# Mutating a nanobody against a bacterial DNA polymerase beta domain-containing protein

The target was a bacterial DNA polymerase beta domain-containing protein.

Target sequence: MATVGIQEQIKEICKKIVNKFHPEKIILFGSYAYGEPNQYSDVDLFVVMPFKGSSLSQVAKIITRTKPDFALDLIVCTPEQLKEKLAIHDRFIQTIVQKGKIAYEAKHD

Starting nanobody sequence: DVQLVESGGGLVQPGGSLRLSCAASESLYMLGRMAWYRQGPGEQRELVAVIRIDGSTKYADSVKGRFTISRDNAKNMVYLLMSNLRPEDTAVYYCNRNEDAPWGQGTQVTVSS

Structure prediction before any mutation:
């Protein structure tokens, strides 16, 4: 019941991220993808995109530019970082990629 | 794997203070939401405090006014300043993003006279 409205907010925030940052991929993970969310659960998004500087700084830029009005937890990696994490079998990243729901994926040439 | 290393625990008298630290091993920890949890003897792990990327915080009722969560983004650190400690605060303290992420070893806080 409460999650129906939040699913639309998730779609909207993903659209804003795509329009402003042009990511390669956005994956929904955590309780809204494979758990049991409630009205107090954070939405968990994993964003793959190129950027300079720290991942924390990039998350802050995304939050500042999209201004979500709900509890959003963001993780951002460059495509290179994602490849490195998968190669070393990072369990957290593997779970996101394997169990998460793809919310957006850009076409590559 | 993600490594979160908690430190700063110890033995302290009632009314004392401690500052716990949480160090993330990599920038993957893209520290959006971070939280402190604790687990007392024979108890389930419980949420103690949350800090979000926008700086907003949330506290369990049992610690409001006594504990302060903070973060240092330049150092990839999250802290829990605990004041006016009570015996019921005795627990292993953990930091994490959420309950789905791997847990560290925690840091023991013991409040005893």
């Amino acid at each position: 019941m409460a999650t129906v409205g939040i699913q639309e907010q998730i779609k909207e925030i993903c659209k804003k991220i795509v329009n402003k940052f042009h990511p390669e991929k956005i994956i929904l993970f955590g309780s809204y993808a494979y758990g049991e969310p409630n009205q107090y659960s954070d939405v968990d998004l994993f964003v793959v995109m190129p950027f300079k500087g720290s991942s924390l700084s990039q998350v802050a830029k995304i939050i500042t530019r999209t201004k979500p009005d709900f509890a959003l937890d963001l993780i951002v990696c460059t495509p290179e970082q994602l490849k490195e994490k998968l190669a070393i079998h990072d369990r957290f990243i593997q779970t996101i990629v394997q169990k998460g729901k793809i919310a957006y994926e850009a076409k590559h040439d | 794997d993600v490594q979160l290393v908690e430190s700063g625990g110890g033995l302290v008298q009632p009314g004392g203070s401690l500052r716990l630290s949480c160090a993330a091993s990599e920038s993957l920890y893209m520290l959006g939401r971070m939280a402190w949890y604790r687990q007392g003897p024979g108890e389930q792990r419980e949420l103690v405090a949350v800090i979000r990327i926008d700086g907003s915080t949330k506290y369990a009722d049992s610690v409001k006014g006594r504990f302060t969560i903070s973060r240092d983004n330049a150092k990839n650190m999250v802290y829990l300043l605990m004041s006016n400690l009570r015996p019921e605060d005795t627990a292993v303290y953990y930091c994490n993003r959420n309950e789905d992420a791997p847990w560290g070893q925690g840091t023991q806080v013991t409040v005893s006279s």

All structures and binding outcomes here are computed predictions, with no affinity measurements behind them.

1. The first variant combined R52Y and D100Q. Nanobody Arg52, in CDR2, had formed a salt bridge with target Asp42, while CDR3's Asp100 had grazed target Gly30 and Ser31. The variant scored far below the starting design, which remained the incumbent. It could not be placed reliably on the target, and the loss of a positive partner for target Asp42 was a plausible cause.

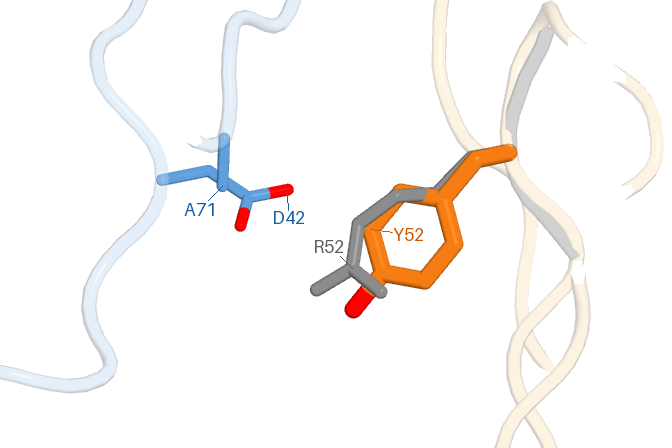
R52Y is overlaid on the earlier pose near target Asp42 and Ala71, with the old side chain gray, the new one orange and target residues blue. In every panel, a dashed line is a polar contact in that particular model; the text goes by what most predictions agree on, which may be fewer bonds.

2. G32P, R97K and D100M came next. CDR1's Gly32 had brushed target Asp73 and Leu74, CDR3's Arg97 had rested against target Phe92, and Asp100 had skimmed target Gly30 and Ser31. The set was predicted to diminish binding greatly. No dependable pose emerged, leaving proline's backbone restriction and the loss of arginine's flat guanidinium group as possible reasons.

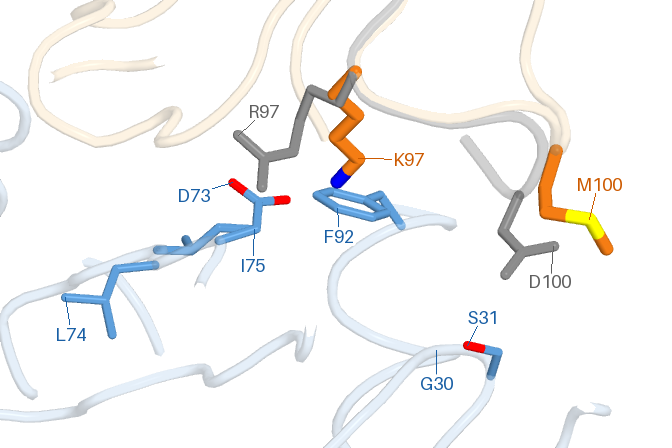
D100M and R97K are overlaid on the earlier pose near target Gly30, Ser31 and Phe92.

3. L28I and M30F altered CDR1, where Leu28 had leaned on target Lys85 and Met30 had made only glancing contacts, including target Leu56 and Ile75. The variant scored about level with the incumbent and was not kept. Ile28 lay against target Ile75 and Cys77, Phe30 found no steady partner, and nanobody Leu31 reached target Leu56. The new packing apparently offset the old.

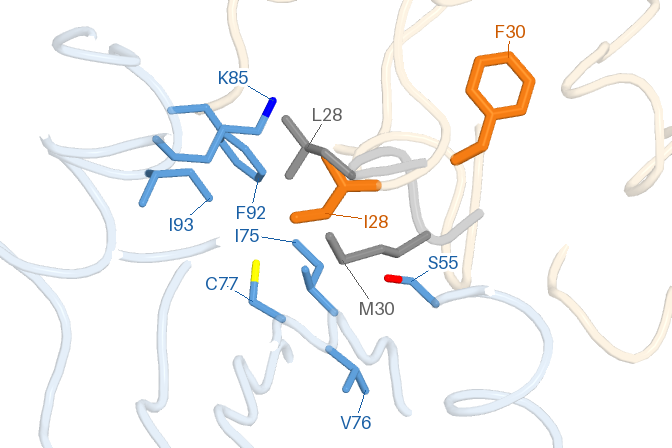
L28I and M30F are shown with target Ile75, Cys77 and Lys85.

4. E26L and N98F replaced CDR1's Glu26, which had paired with target Lys85, and CDR3's Asn98, which had just reached target Asp44. The combination was computed to be unfavorable, and its pose was uncertain. Two nonpolar side chains may have been poor matches for these charged neighbors.

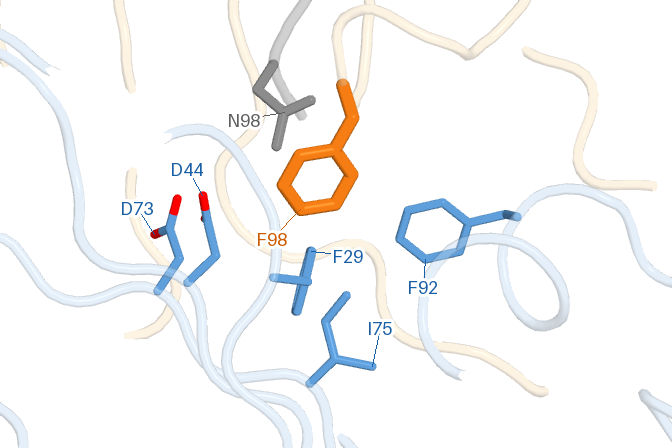
N98F is shown with target Phe29, Asp44 and Phe92.

5. M30F was paired with I53L. Met30 had met the target only lightly, whereas CDR2's Ile53 had sat against Leu56 and Val59 on a target helix. This variant was inferior by the score. Both mutations preserved hydrophobic character, and without a reliable pose, contacts could not explain the decline.

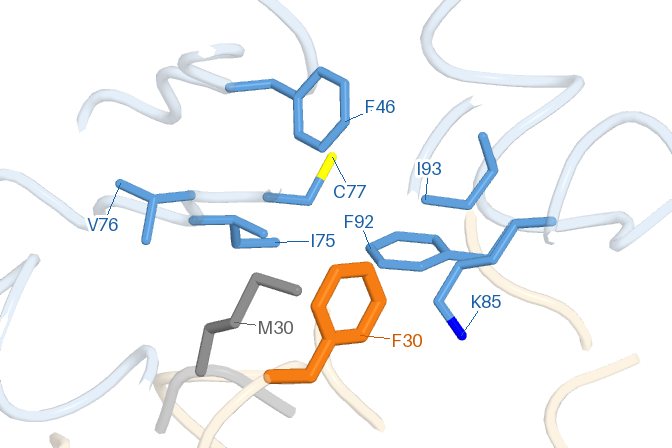
M30F appears with target Phe46, Ile75, Val76 and Cys77.

6. L28R, R52P and R97H changed one residue in each CDR, previously in contact with target Lys85, Asp42 and Phe92, respectively. A large drop in binding was predicted, with no well-defined pose. Arginine might have repelled target Lys85, and proline could not pair with target Asp42, but the individual effects were inseparable.

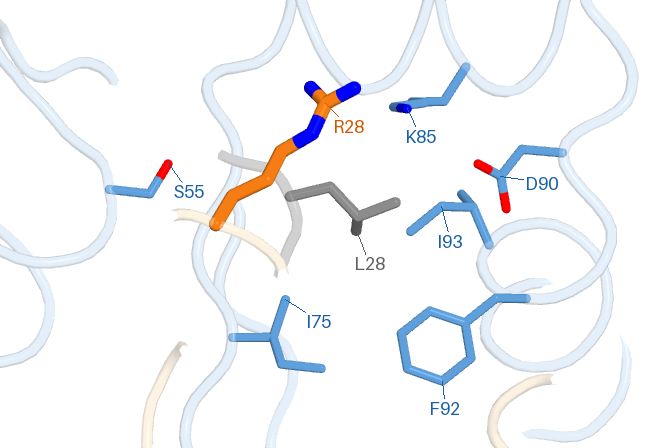
L28R is shown with target Lys85, Asp90 and Ile93.

7. E26M, G32M and R52W were introduced together. Glu26 and Arg52 had formed salt bridges with target Lys85 and Asp42, and Gly32 had lain beside target Asp73 and Leu74. The variant scored below the incumbent. Its placement was unresolved, perhaps because neither of those charge pairs could form.

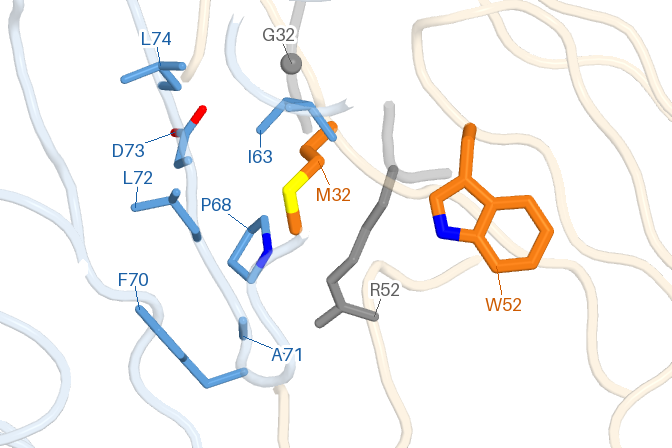
G32M and R52W are shown with target Ile63, Ala71, Asp73 and Leu74.

8. G32E and R33L changed adjacent CDR1 residues. Gly32 had made little contact, but Arg33 had held target Asp42 by a salt bridge and target Asp73 by a backbone hydrogen bond. The pair was predicted to diminish binding and gave no trustworthy pose. Removing a positive charge and adding a negative one probably suited this acidic patch poorly.

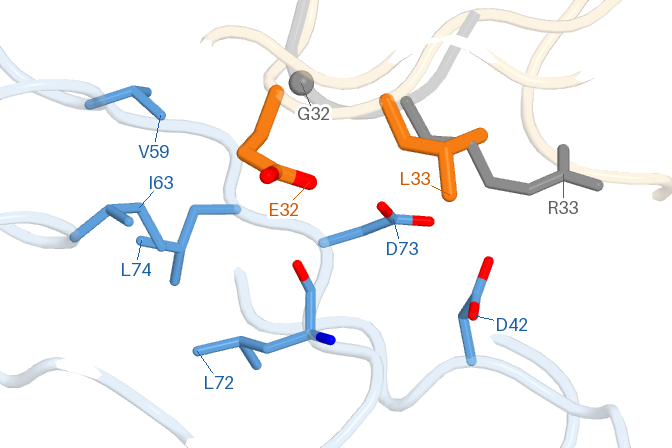
G32E and R33L appear with target Asp42, Asp73 and Leu74.

9. G32L and N98D replaced residues that had grazed the target, the first at its Asp73 and Leu74 and the second at its Asp44. By the score, the result was inferior. The binding geometry was unclear, although leucine may have crowded the loop and aspartate may have repelled target Asp44.

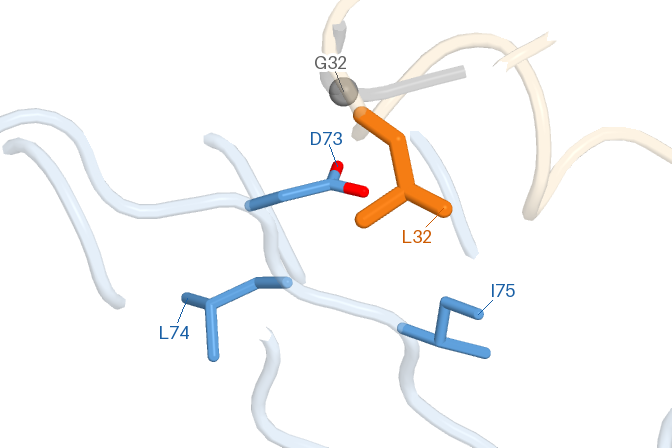
G32L is overlaid on the earlier pose beside target Asp73, Leu74 and Ile75.

10. R33H and R97Q exchanged the arginine that had engaged target Asp42 and Asp73 and the one that had touched target Phe92. The variant scored far below the incumbent and could not be positioned with confidence. Shorter, largely neutral side chains presumably complemented the target's aspartates less well.

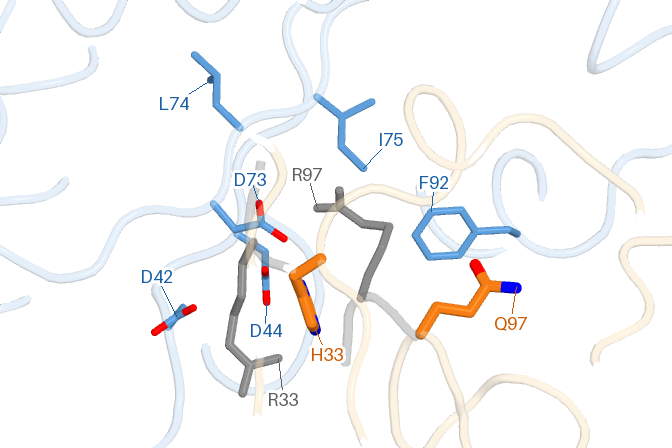
R33H and R97Q are shown with target Asp42, Asp73 and Phe92.

11. L28Y and N98H revisited Leu28, which had rested on target Lys85, and Asn98, at the edge of contact with target Asp44. The pair was predicted to boost binding greatly, and this variant became the incumbent. In a shifted pose, Tyr28 lay against target Lys85 and Ile93 and hydrogen-bonded to target Asp90. His98 met target Phe29 and Phe92 and hydrogen-bonded to target Asp44. Nanobody Leu31 also reached target Leu56, while nanobody Arg33 and framework Leu47 engaged target Tyr40. Each new ring seemed to suit a site offering both nonpolar surface and a carboxylate, though neither mutation could be credited alone.

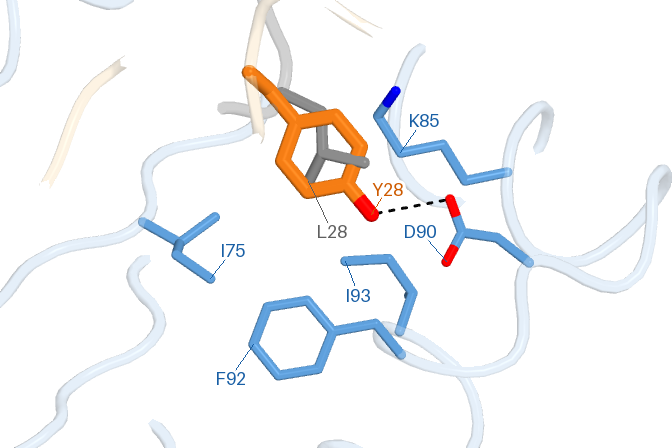
L28Y is shown with target Lys85, Asp90 and Ile93.

12. M30F and K58N were applied to the new incumbent. Met30 had no lasting contact, while CDR2's Lys58 had touched target Tyr40 and hydrogen-bonded to the backbone of target Gln39. The change was computed to be unfavorable. Phe30 remained unengaged, Asn58 kept the tyrosine contact without the hydrogen bond, and nanobody Asp1 bonded to the backbone of target Arg91. These small differences did not establish a cause.

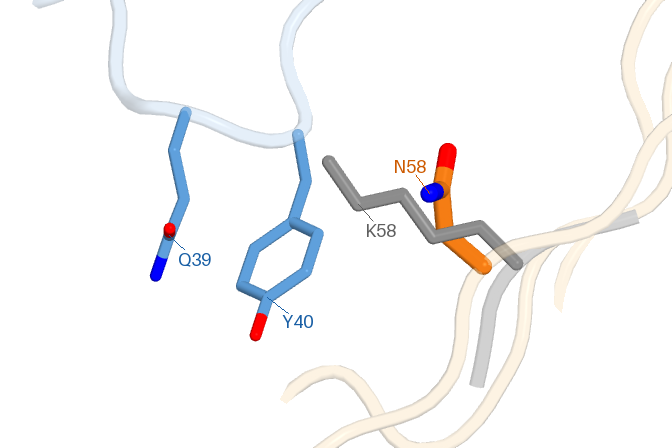
K58N appears beside target Gln39 and Tyr40.

13. Y28F, G32P and R52M followed. Tyr28 had hydrogen-bonded to target Asp90, Gly32 had brushed target Asp73, and Arg52 had contacted target Ala71 while pairing with target Asp42. The variant scored below the incumbent. The pose moved, with Pro32 meeting target Leu56 and Val59, Phe28 retaining packing but no hydrogen bond, and Met52 scarcely reaching target Leu72. The added nonpolar contacts apparently did not repay the lost polar ones.

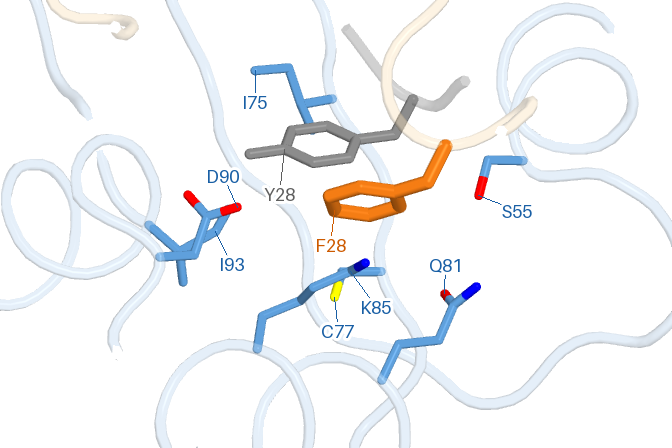
Y28F is shown with target Cys77, Lys85, Asp90 and Ile93.

14. L31V and R52N shortened CDR1's Leu31, which had lain against target Leu56, and Arg52, a partner of target Asp42. This variant was far inferior by the score. Val31 touched target Leu56 and Val59, but Asn52 made no stable contact, and several interactions with target Gln39 and Tyr40 disappeared. Because position 31 stayed engaged, the missing salt bridge seemed the likelier cause.

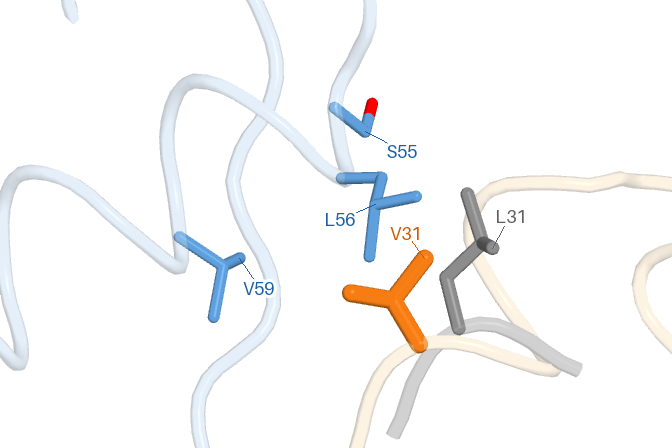
L31V is shown with target Ser55, Leu56 and Val59.

15. I53L, D54F and K58N all lay in CDR2. Ile53 had touched target Leu56, Asp54 had lacked a steady partner, and Lys58 had engaged target Gln39 and Tyr40. The variant scored above the incumbent and replaced it. Leu53 and Asn58 preserved packing against target Leu56 and Tyr40, Phe54 reached target Ala60, and nanobody Asp100 gained a salt bridge with target Lys99. Wider hydrophobic coverage of the target helix offered a plausible reason, although D54F was never tested alone.

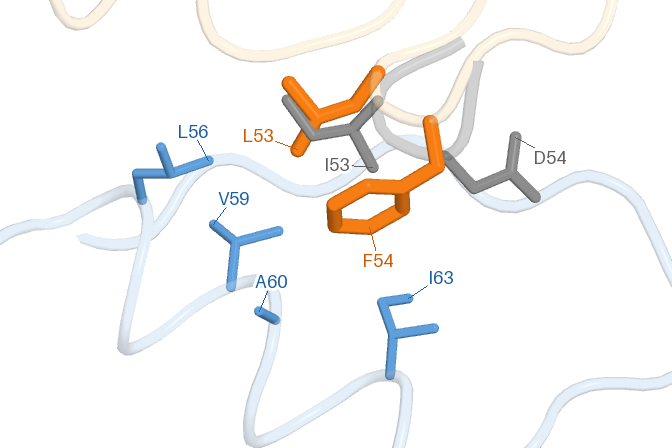
I53L and D54F appear with target Leu56, Val59, Ala60 and Ile63.

16. N58D and E99P changed Asn58, which had rested on target Tyr40, and CDR3's Glu99, which had no persistent contact. The pair was computed to be favorable and was carried forward. Asp58 still met target Tyr40, and Pro99 remained unengaged. Elsewhere, nanobody Tyr28 added packing against target Asp90 and Phe92, although Glu26 approached the like-charged target Asp90 and Arg97 left target Ile75. The contacts gave no clear explanation; proline may have stiffened CDR3 in a useful shape.

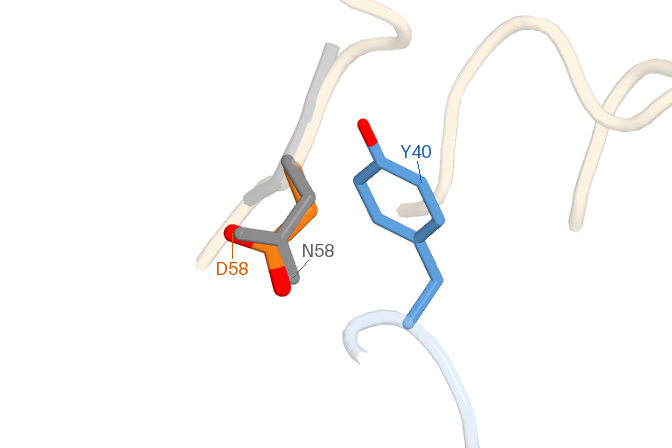
N58D is shown beside target Tyr40.

17. E26D and D58Y replaced Glu26, near target Asp90, and Asp58, against target Tyr40. Together they were predicted to diminish binding. Asp26 formed a salt bridge with target Lys85, and Tyr58 kept the tyrosine contact. However, nanobody Arg33 and Leu47 lost their hold on target Tyr40, and Asp100 lost its bridge to target Lys99. These losses may have outweighed the new charge pair.

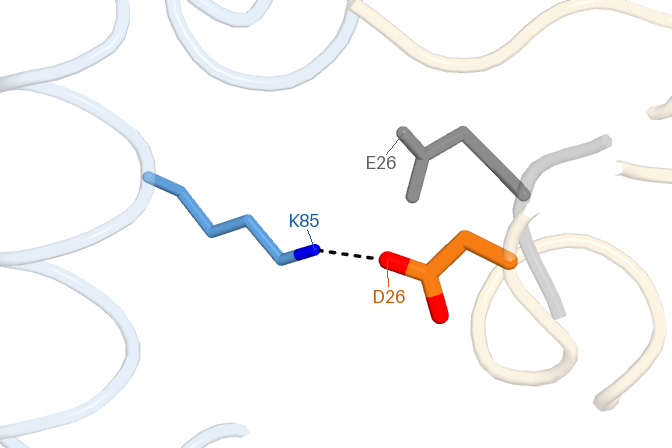
E26D is shown beside target Lys85.

The best design was variant 16, which scored far above the start and carried L28Y, I53L, D54F, K58D, N98H and E99P.

Final nanobody sequence: DVQLVESGGGLVQPGGSLRLSCAASESYYMLGRMAWYRQGPGEQRELVAVIRLFGSTDYADSVKGRFTISRDNAKNMVYLLMSNLRPEDTAVYYCNRHPDAPWGQGTQVTVSS

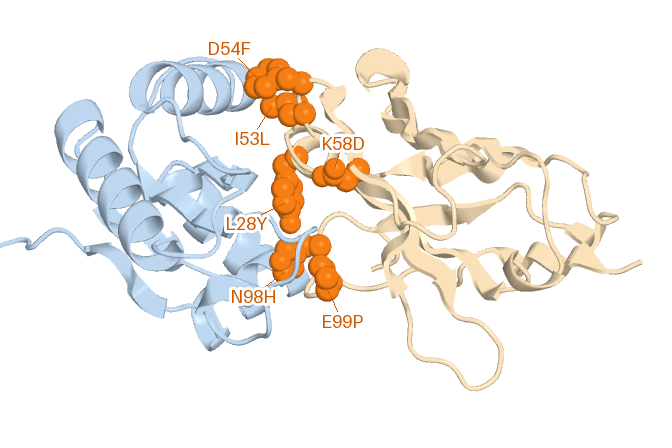
The final complex shows the target in pale blue and the nanobody in pale orange, with side chains that differ from the start as orange spheres.

The predictions favored a binder that met the target's aspartates with polar groups while covering the nonpolar surface beside them. That meant arginines at nanobody positions 33 and 52 for target Asp42, and at 97 for target Asp73 and Phe92. It also meant hydrogen-bonding rings, Tyr28 for target Asp90 and His98 for target Asp44. Hydrophobic residues at 31, 53 and 54 covered the target helix bearing Leu56 and Ala60, while nanobody Leu47 and Asp58 met target Tyr40, and Asp100 paired with target Lys99. Pro99 was favored together with Asp58.

The predictions disfavored every variant that replaced one of those three arginines or nanobody Gly32, and M30F never featured in an improvement. Because mutations always came in groups, these preferences were better supported for combinations than for single residues.